# Tuning a minibinder against an Aspergillus PPPDE domain-containing protein

Target sequence: MSHRLFILVYRGDPLDYSEYRHTALYVQFASQTRTILHILGTQGLYRYVEYPGADPMELGDLVRAVPVTDLSVSVEEEAIRETVARTPVRNGYLDLEWNCQHWVGDALARLVDKSWVTEAERADAIDKMTDACLEARDDQLLAAQ

Starting binder, 63 residues: SLKKIAEELIRLLIFLYFILGPASAPFVRRAIYEVNIFSNIYGDDDDDDETPEEYRRRMRGER

Here is the predicted structure of the unmutated complex.
Amino acid sequence: MSHRLFILVYRGDPLDYSEYRHTALYVQFASQTRTILHILGTQGLYRYVEYPGADPMELGDLVRAVPVTDLSVSVEEEAIRETVARTPVRNGYLDLEWNCQHWVGDALARLVDKSWVTEAERADAIDKMTDACLEARDDQLLAAQ
Amino acid sequence: SLKKIAEELIRLLIFLYFILGPASAPFVRRAIYEVNIFSNIYGDDDDDDETPEEYRRRMRGER
Repeated sequence: MSHRLFILVYRGDPLDYSEYRHTALYVQFASQTRTILHILGTQGLYRYVEYPGADPMELGDLVRAVPVTDLSVSVEEEAIRETVARTPVRNGYLDLEWNCQHWVGDALARLVDKSWVTEAERADAIDKMTDACLEARDDQLLAAQ
Repeated sequence: SLKKIAEELIRLLIFLYFILGPASAPFVRRAIYEVNIFSNIYGDDDDDDETPEEYRRRMRGER
């Protein structure tokens, strides 16, 4: 058994543009428990929130669950949760372009620092997350037809 | 540009929603839709769209 790590991507609301798509980390622990870890709010007002036991399909309009990697069962659940939870939240007036998508990348970088995720796995997951966000451009183009 | 002004206004409206609370949500959502429609009708797109690769690099932290 291992801990299974995903990035969740949700459609934006009220506007479904790439920048407004919400992203979160999702872990299915080896113990069969699960959690969603993310920031909520908007520029200047972000807060870290964890939803233990949450069903990704009920949090919003889920576009994709991007597999990142599996973590060894030897890594404690609380270590994973604490490492992610300590990811800095940037609410400065110079951080207006920073959002939940950046936070996911920052959180994964911390997991890379622990050697629980490789940088190659992080980069690949971010590319797939970004592609899921960019699908909003294609969806908007099709809606305009 | 008008498009950039609209984007800043939408950010401000979202910020106001979080300050004013959930009772403001219908009014804020409507205002966001109207700003977006106005921007699409009257705004010139002088903002170069980020290419997919530029977006990926930014999200990976590569600048």

All structures and binding outcomes here were computed predictions, not measurements.

The starting binder used three helices. Helices 1 and 2 lay against target loops carrying P14, L15, Y17, T42 and L45. Helix 3 covered a helical surface where target I126, T130 and L134 sat beside the acidic D127 and D131. Each round modified the working design, meaning the best so far, and was compared with it.

## Round 1: F18L

Binder F18, in helix 1, rested against target G41, T42 and L45. The predicted consequence of F18L was stronger binding, and it was kept.

The leucine found no lasting contact, and the binder shifted. Its E7 and I10 reached target L96, with E7 close to the like-charged target E97, while its F15 left target L45 and its R29 left target D13 and P14. The benefit probably came from this new seating.

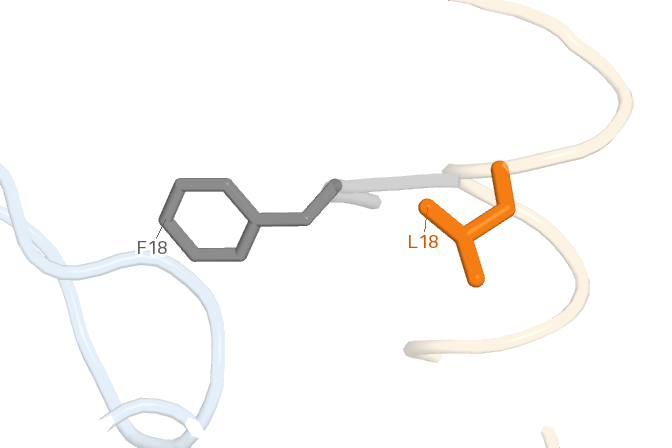
F18L, with the old binder laid onto the new pose, the old side chain gray and the new one orange; target residues, blue in other close-ups, are too distant to appear. Each close-up shows one of several predicted models, with close polar atoms joined by dashes; the text goes by what most predictions agree on, which may be fewer bonds.

## Round 2: N40A+Y55R

In helix 2, binder N40 touched target Y17 and hydrogen-bonded to target Y20. In helix 3, binder Y55 lay on target T130 and L134 and hydrogen-bonded to target Q101. The binder bearing N40A+Y55R outperformed the working design in prediction and replaced it.

Both hydrogen bonds disappeared, but A40 still touched target Y17, and R55 still covered target T130 and L134. Arginine may suit this acidic neighbourhood, although neither substitution was tested alone.

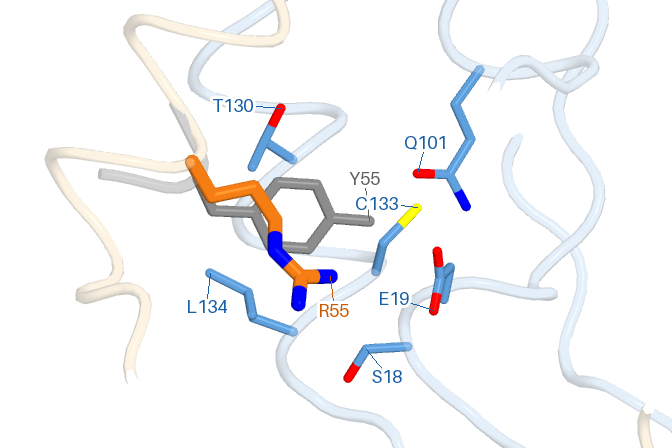
Y55R beside target S18, E19, Q101, T130 and L134.

## Round 3: L18Y

Binder L18 had no stable partner on the target. Incorporating L18Y was predicted to reduce affinity sharply, so leucine stayed.

The tyrosine reached target T42, and the binder adopted a different pose. Both aromatics tried here touched the target yet lost to leucine, suggesting that a ring obstructed the better seating.

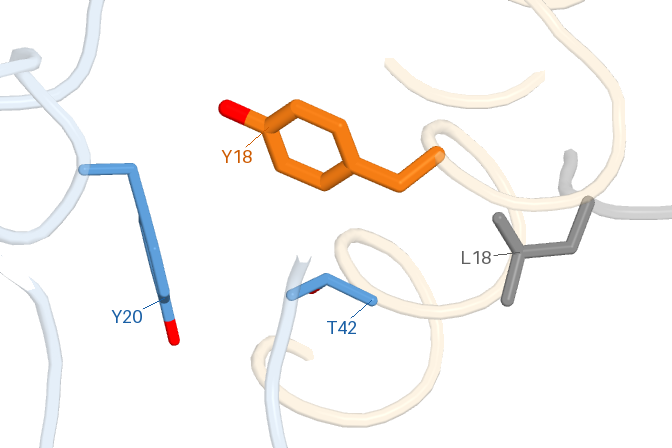
L18Y near target Y20 and T42, with the old binder laid onto the new pose.

## Round 4: L9I+I19A

Neither L9 nor I19, in binder helix 1, consistently touched the target. With L9I+I19A, the modelled hold on the target was looser, and the pair was dropped.

The new residues also stayed off the interface, but binder I10 lost target Q43 and binder I14 lost target G44. Altered packing within the binder may have nudged the helix.

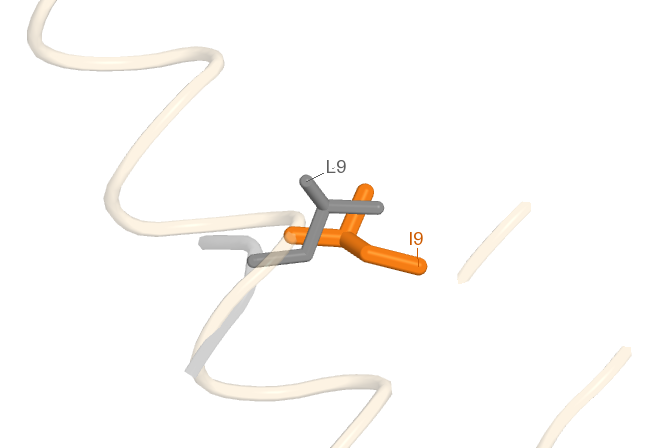
L9I, with no target residue near enough to draw.

## Round 5: R11E

Binder R11, in helix 1, lay against target Y93 and L96 and hydrogen-bonded to the Y93 backbone. Introducing R11E lowered predicted affinity, so arginine was retained.

Glutamate kept only the contact with target L96, which binder E7 no longer reached. The likely cost was a shorter side chain unable to donate a hydrogen bond to a backbone carbonyl.

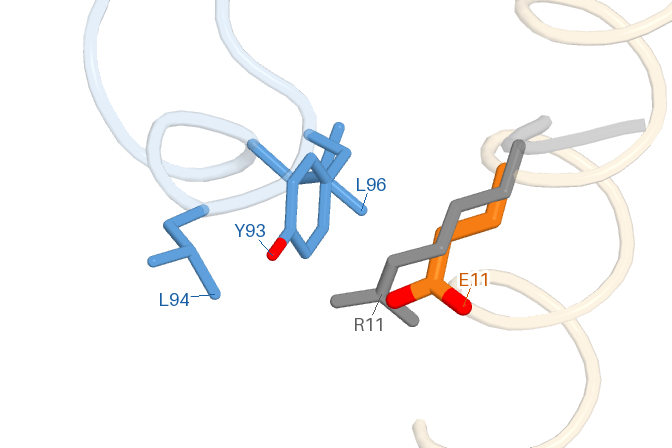
R11E beside target Y93, L94 and L96.

## Round 6: R29Q+I32L

Binder R29 and I32, in helix 2, both leaned on target T42. The computed consequence of R29Q+I32L was greatly weakened binding, and neither was kept.

Both replacements still touched target T42, and binder Y33 gained target P14, so the contacts did not explain the loss.

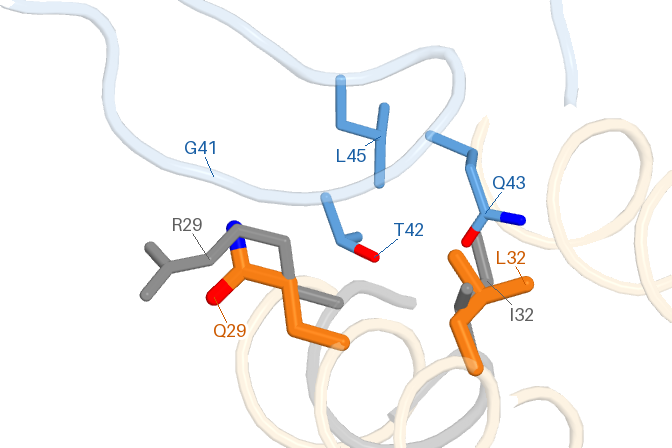
R29Q+I32L near target G41, T42, Q43 and L45.

## Round 7: R60H

Binder R60, in helix 3, nestled against target A123, I126 and D127, formed a salt bridge with that aspartate, and hydrogen-bonded through its own backbone to target R122. The binder bearing R60H was predicted to fall far short of the working design and was discarded.

The variant could not be placed on the target with confidence. Histidine, shorter and mostly uncharged, probably could not supply arginine's reach or salt bridge.

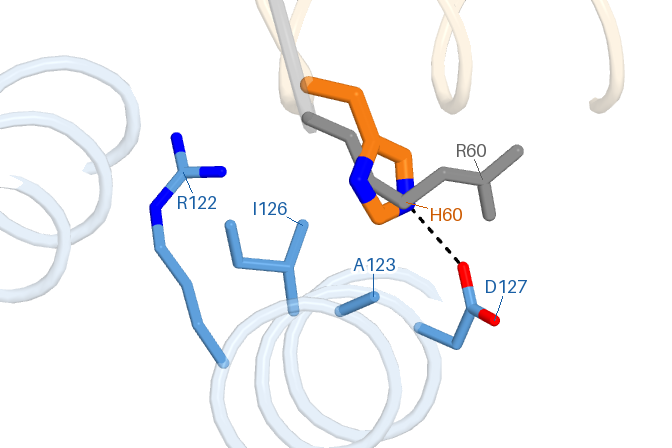
R60H with target R122, A123, I126 and D127.

## Round 8: K3R+R60F

Binder K3, in helix 1, only grazed target E97, while binder R60 paired with target D127. Incorporating K3R+R60F was expected to cut affinity severely, and the working design stood.

Again, no reliable pose emerged. K3R was not isolated, but the histidine result pointed to position 60, where hydrophobic bulk seemed a poor replacement for charge.

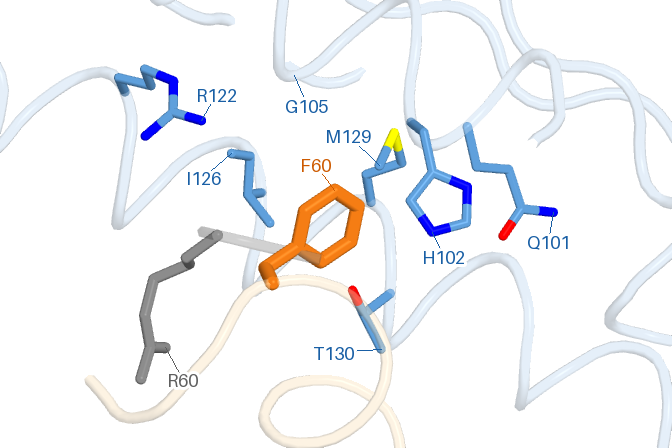
R60F among target Q101, H102, R122, I126, M129 and T130.

## Round 9: S39R+I41R

In helix 2, binder S39 had no persistent contact, and binder I41 just brushed target Y17 and L142. The change to S39R+I41R tightened the predicted hold, and both were carried forward.

R39 formed a salt bridge with target E97, while R41 only skimmed target L15, Y17 and L142. The bridge was the more obvious explanation, though the two effects were not separated.

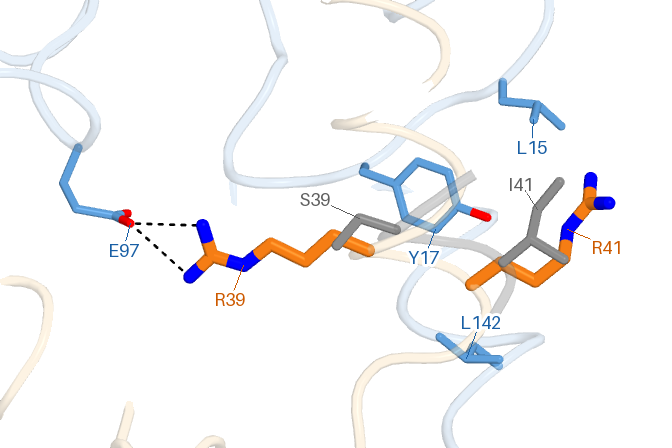
S39R+I41R with target L15, Y17, E97 and L142.

## Round 10: I32M+R39Y

Binder I32 sat on target T42, and binder R39 paired with target E97. Introducing I32M+R39Y lowered computed affinity steeply, so both were rejected.

Methionine still met target T42, but binder R29 lost that contact, and the tyrosine found no steady partner. Losing the salt bridge plausibly hurt, perhaps along with a poorer fit at position 32.

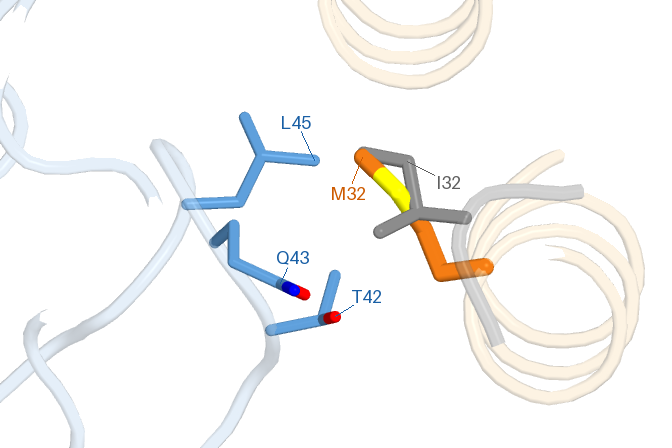
I32M beside target T42, Q43 and L45.

## Round 11: E7D+R29Q

Binder E7, in helix 1, touched target L96 close to target E97, and binder R29 touched target T42. The predicted consequence of E7D+R29Q was roughly preserved binding, and the working design went unchanged.

D7 kept both the packing and the like-charge proximity, while Q29 touched target T42 and L45. This made I32L the likelier culprit in round 6, although the surrounding sequence differed and E7D could have masked a cost.

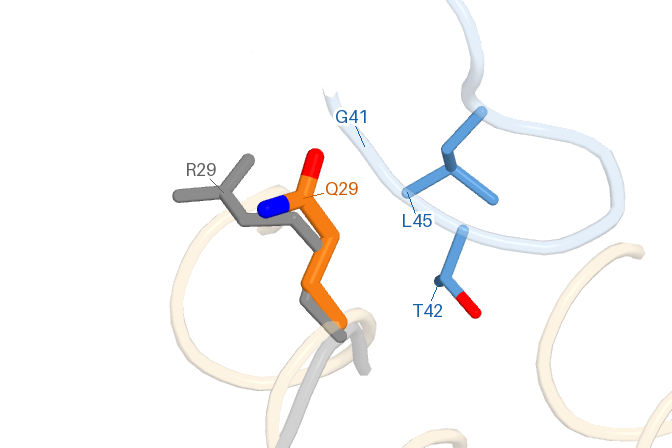
R29Q beside target G41, T42 and L45.

## Round 12: Y17W+M59I

The binder's own Y17, in helix 1, rested on target L45, and its M59, in helix 3, on target Q101 and H102. In prediction, the binder bearing Y17W+M59I underperformed the working design by a wide margin and was set aside.

Those contacts survived, and I59 added target I126, but binder R60 lost its packing against target D127. Branched isoleucine may have disturbed its neighbour, or the larger tryptophan may have fitted poorly.

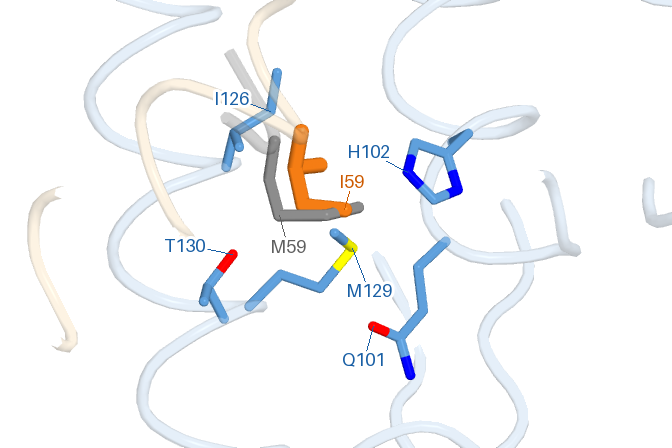
M59I among target Q101, H102, I126, M129 and T130.

## Round 13: A40Q+R55Y

Binder A40 now touched target Y17 and Y20, while binder R55 lay on target T130 and L134 and hydrogen-bonded to target S18. Incorporating A40Q+R55Y was predicted to reduce affinity, so alanine and arginine stayed.

Q40 added a hydrogen bond to target E19, and Y55 bonded to target Q101 and the target S18 backbone. As in round 2, an amide paired with tyrosine fared worse despite its hydrogen bonds. Those bonds may not have repaid the cost of stripping water from polar groups, or arginine's charge may have mattered more.

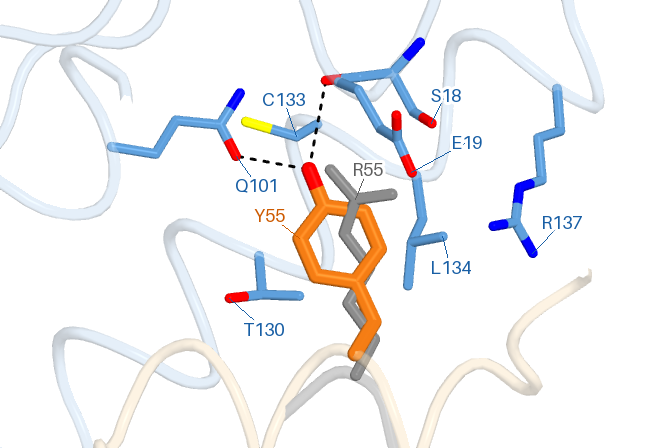
R55Y with target S18, E19, Q101, T130, L134 and R137.

## Round 14: E7F+R56P

Binder E7 touched target L96. Binder R56, in helix 3, lay across target D127 and T130 and formed a salt bridge with target D131. With E7F+R56P, the modelled hold became far looser, and neither was adopted.

No dependable pose was found. Proline removes the charge and tends to break helices, making it the likelier cause, though E7F may have contributed.

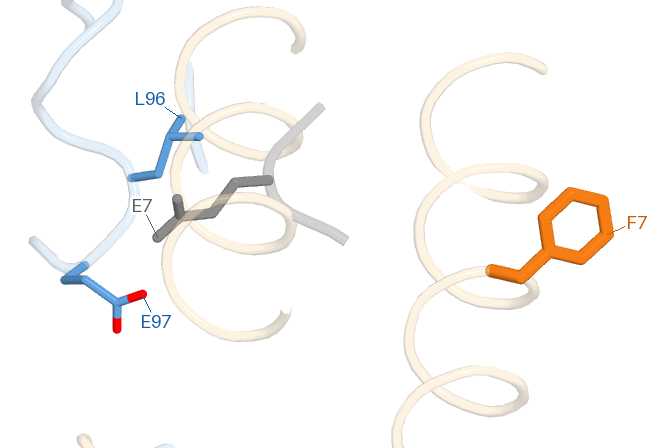
E7F near target L96 and E97, with the variant laid onto the earlier design's pose.

## Round 15: R29K+N36S

In helix 2, binder R29 touched target T42, while binder N36 rested on target Y20 and hydrogen-bonded to target Q43. Introducing R29K+N36S greatly lowered predicted affinity, and the pair was dropped.

Both new residues kept their packing partners, but the hydrogen bond vanished. Binder I10 also lost target Q43, and binder A40 lost target Y17. Serine was probably too short to secure Q43, though a cost from lysine could not be excluded.

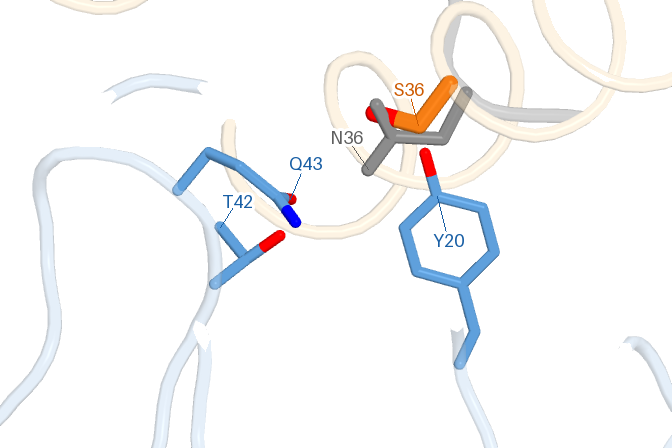
N36S beside target Y20, T42 and Q43.

## Round 16: I32T+R56Q

Binder I32 contacted target T42, and binder R56 bridged to target D131. The computed consequence of I32T+R56Q was much weaker binding, so the working design remained.

The variant's placement was too uncertain to read contacts from. Lost hydrophobic surface at position 32, lost charge at 56, or both could have been responsible.

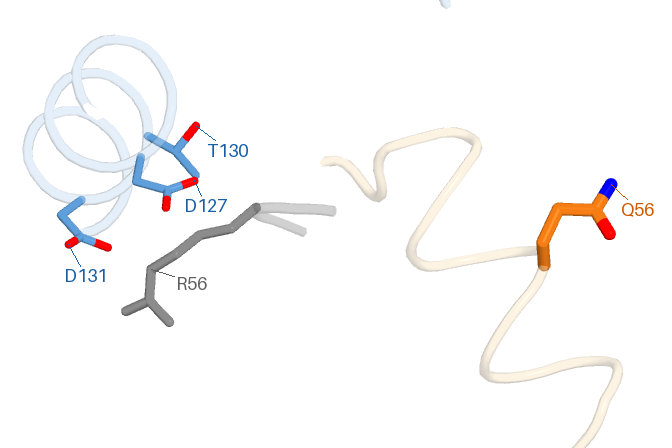
R56Q near target D127, T130 and D131, with the variant laid onto the earlier design's pose.

## The final design and what the target wants

The best design carried F18L+S39R+N40A+I41R+Y55R. It had a confidently modelled interface and was predicted to bind far better than the start.

Final sequence: SLKKIAEELIRLLIFLYLILGPASAPFVRRAIYEVNIFRARYGDDDDDDETPEERRRRMRGER

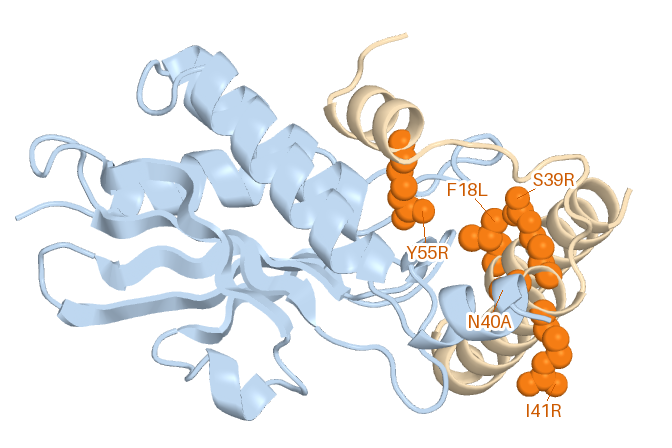
The final complex, with the target pale blue, the binder pale orange and side chains that differ from the start as orange spheres.

The predictions favored long, positive side chains facing the target's acids: binder R60 at target D127, R56 at target D131 and R39 at target E97. They also favored arginine over glutamate at binder position 11, against the target Y93 backbone. Of these, only positions 11 and 60 were tested alone. Binder R55 over target T130 and L134 was preferred together with a small A40 against target Y17 and Y20.

Paired substitutions also supported keeping binder I32 on target T42, N36 bonded to target Q43, M59 on target Q101 and H102, and the binder's Y17 on target L45. Binder positions 7 and 29 appeared to tolerate aspartate and glutamine.

The predictions disfavored aromatic rings at binder positions 18 and 60, variants that removed the salt-bridging arginines, and the combined change to L9 and I19 away from the interface. Extra contacts alone were a poor guide, since leucine at position 18 came out ahead without any steady target contact.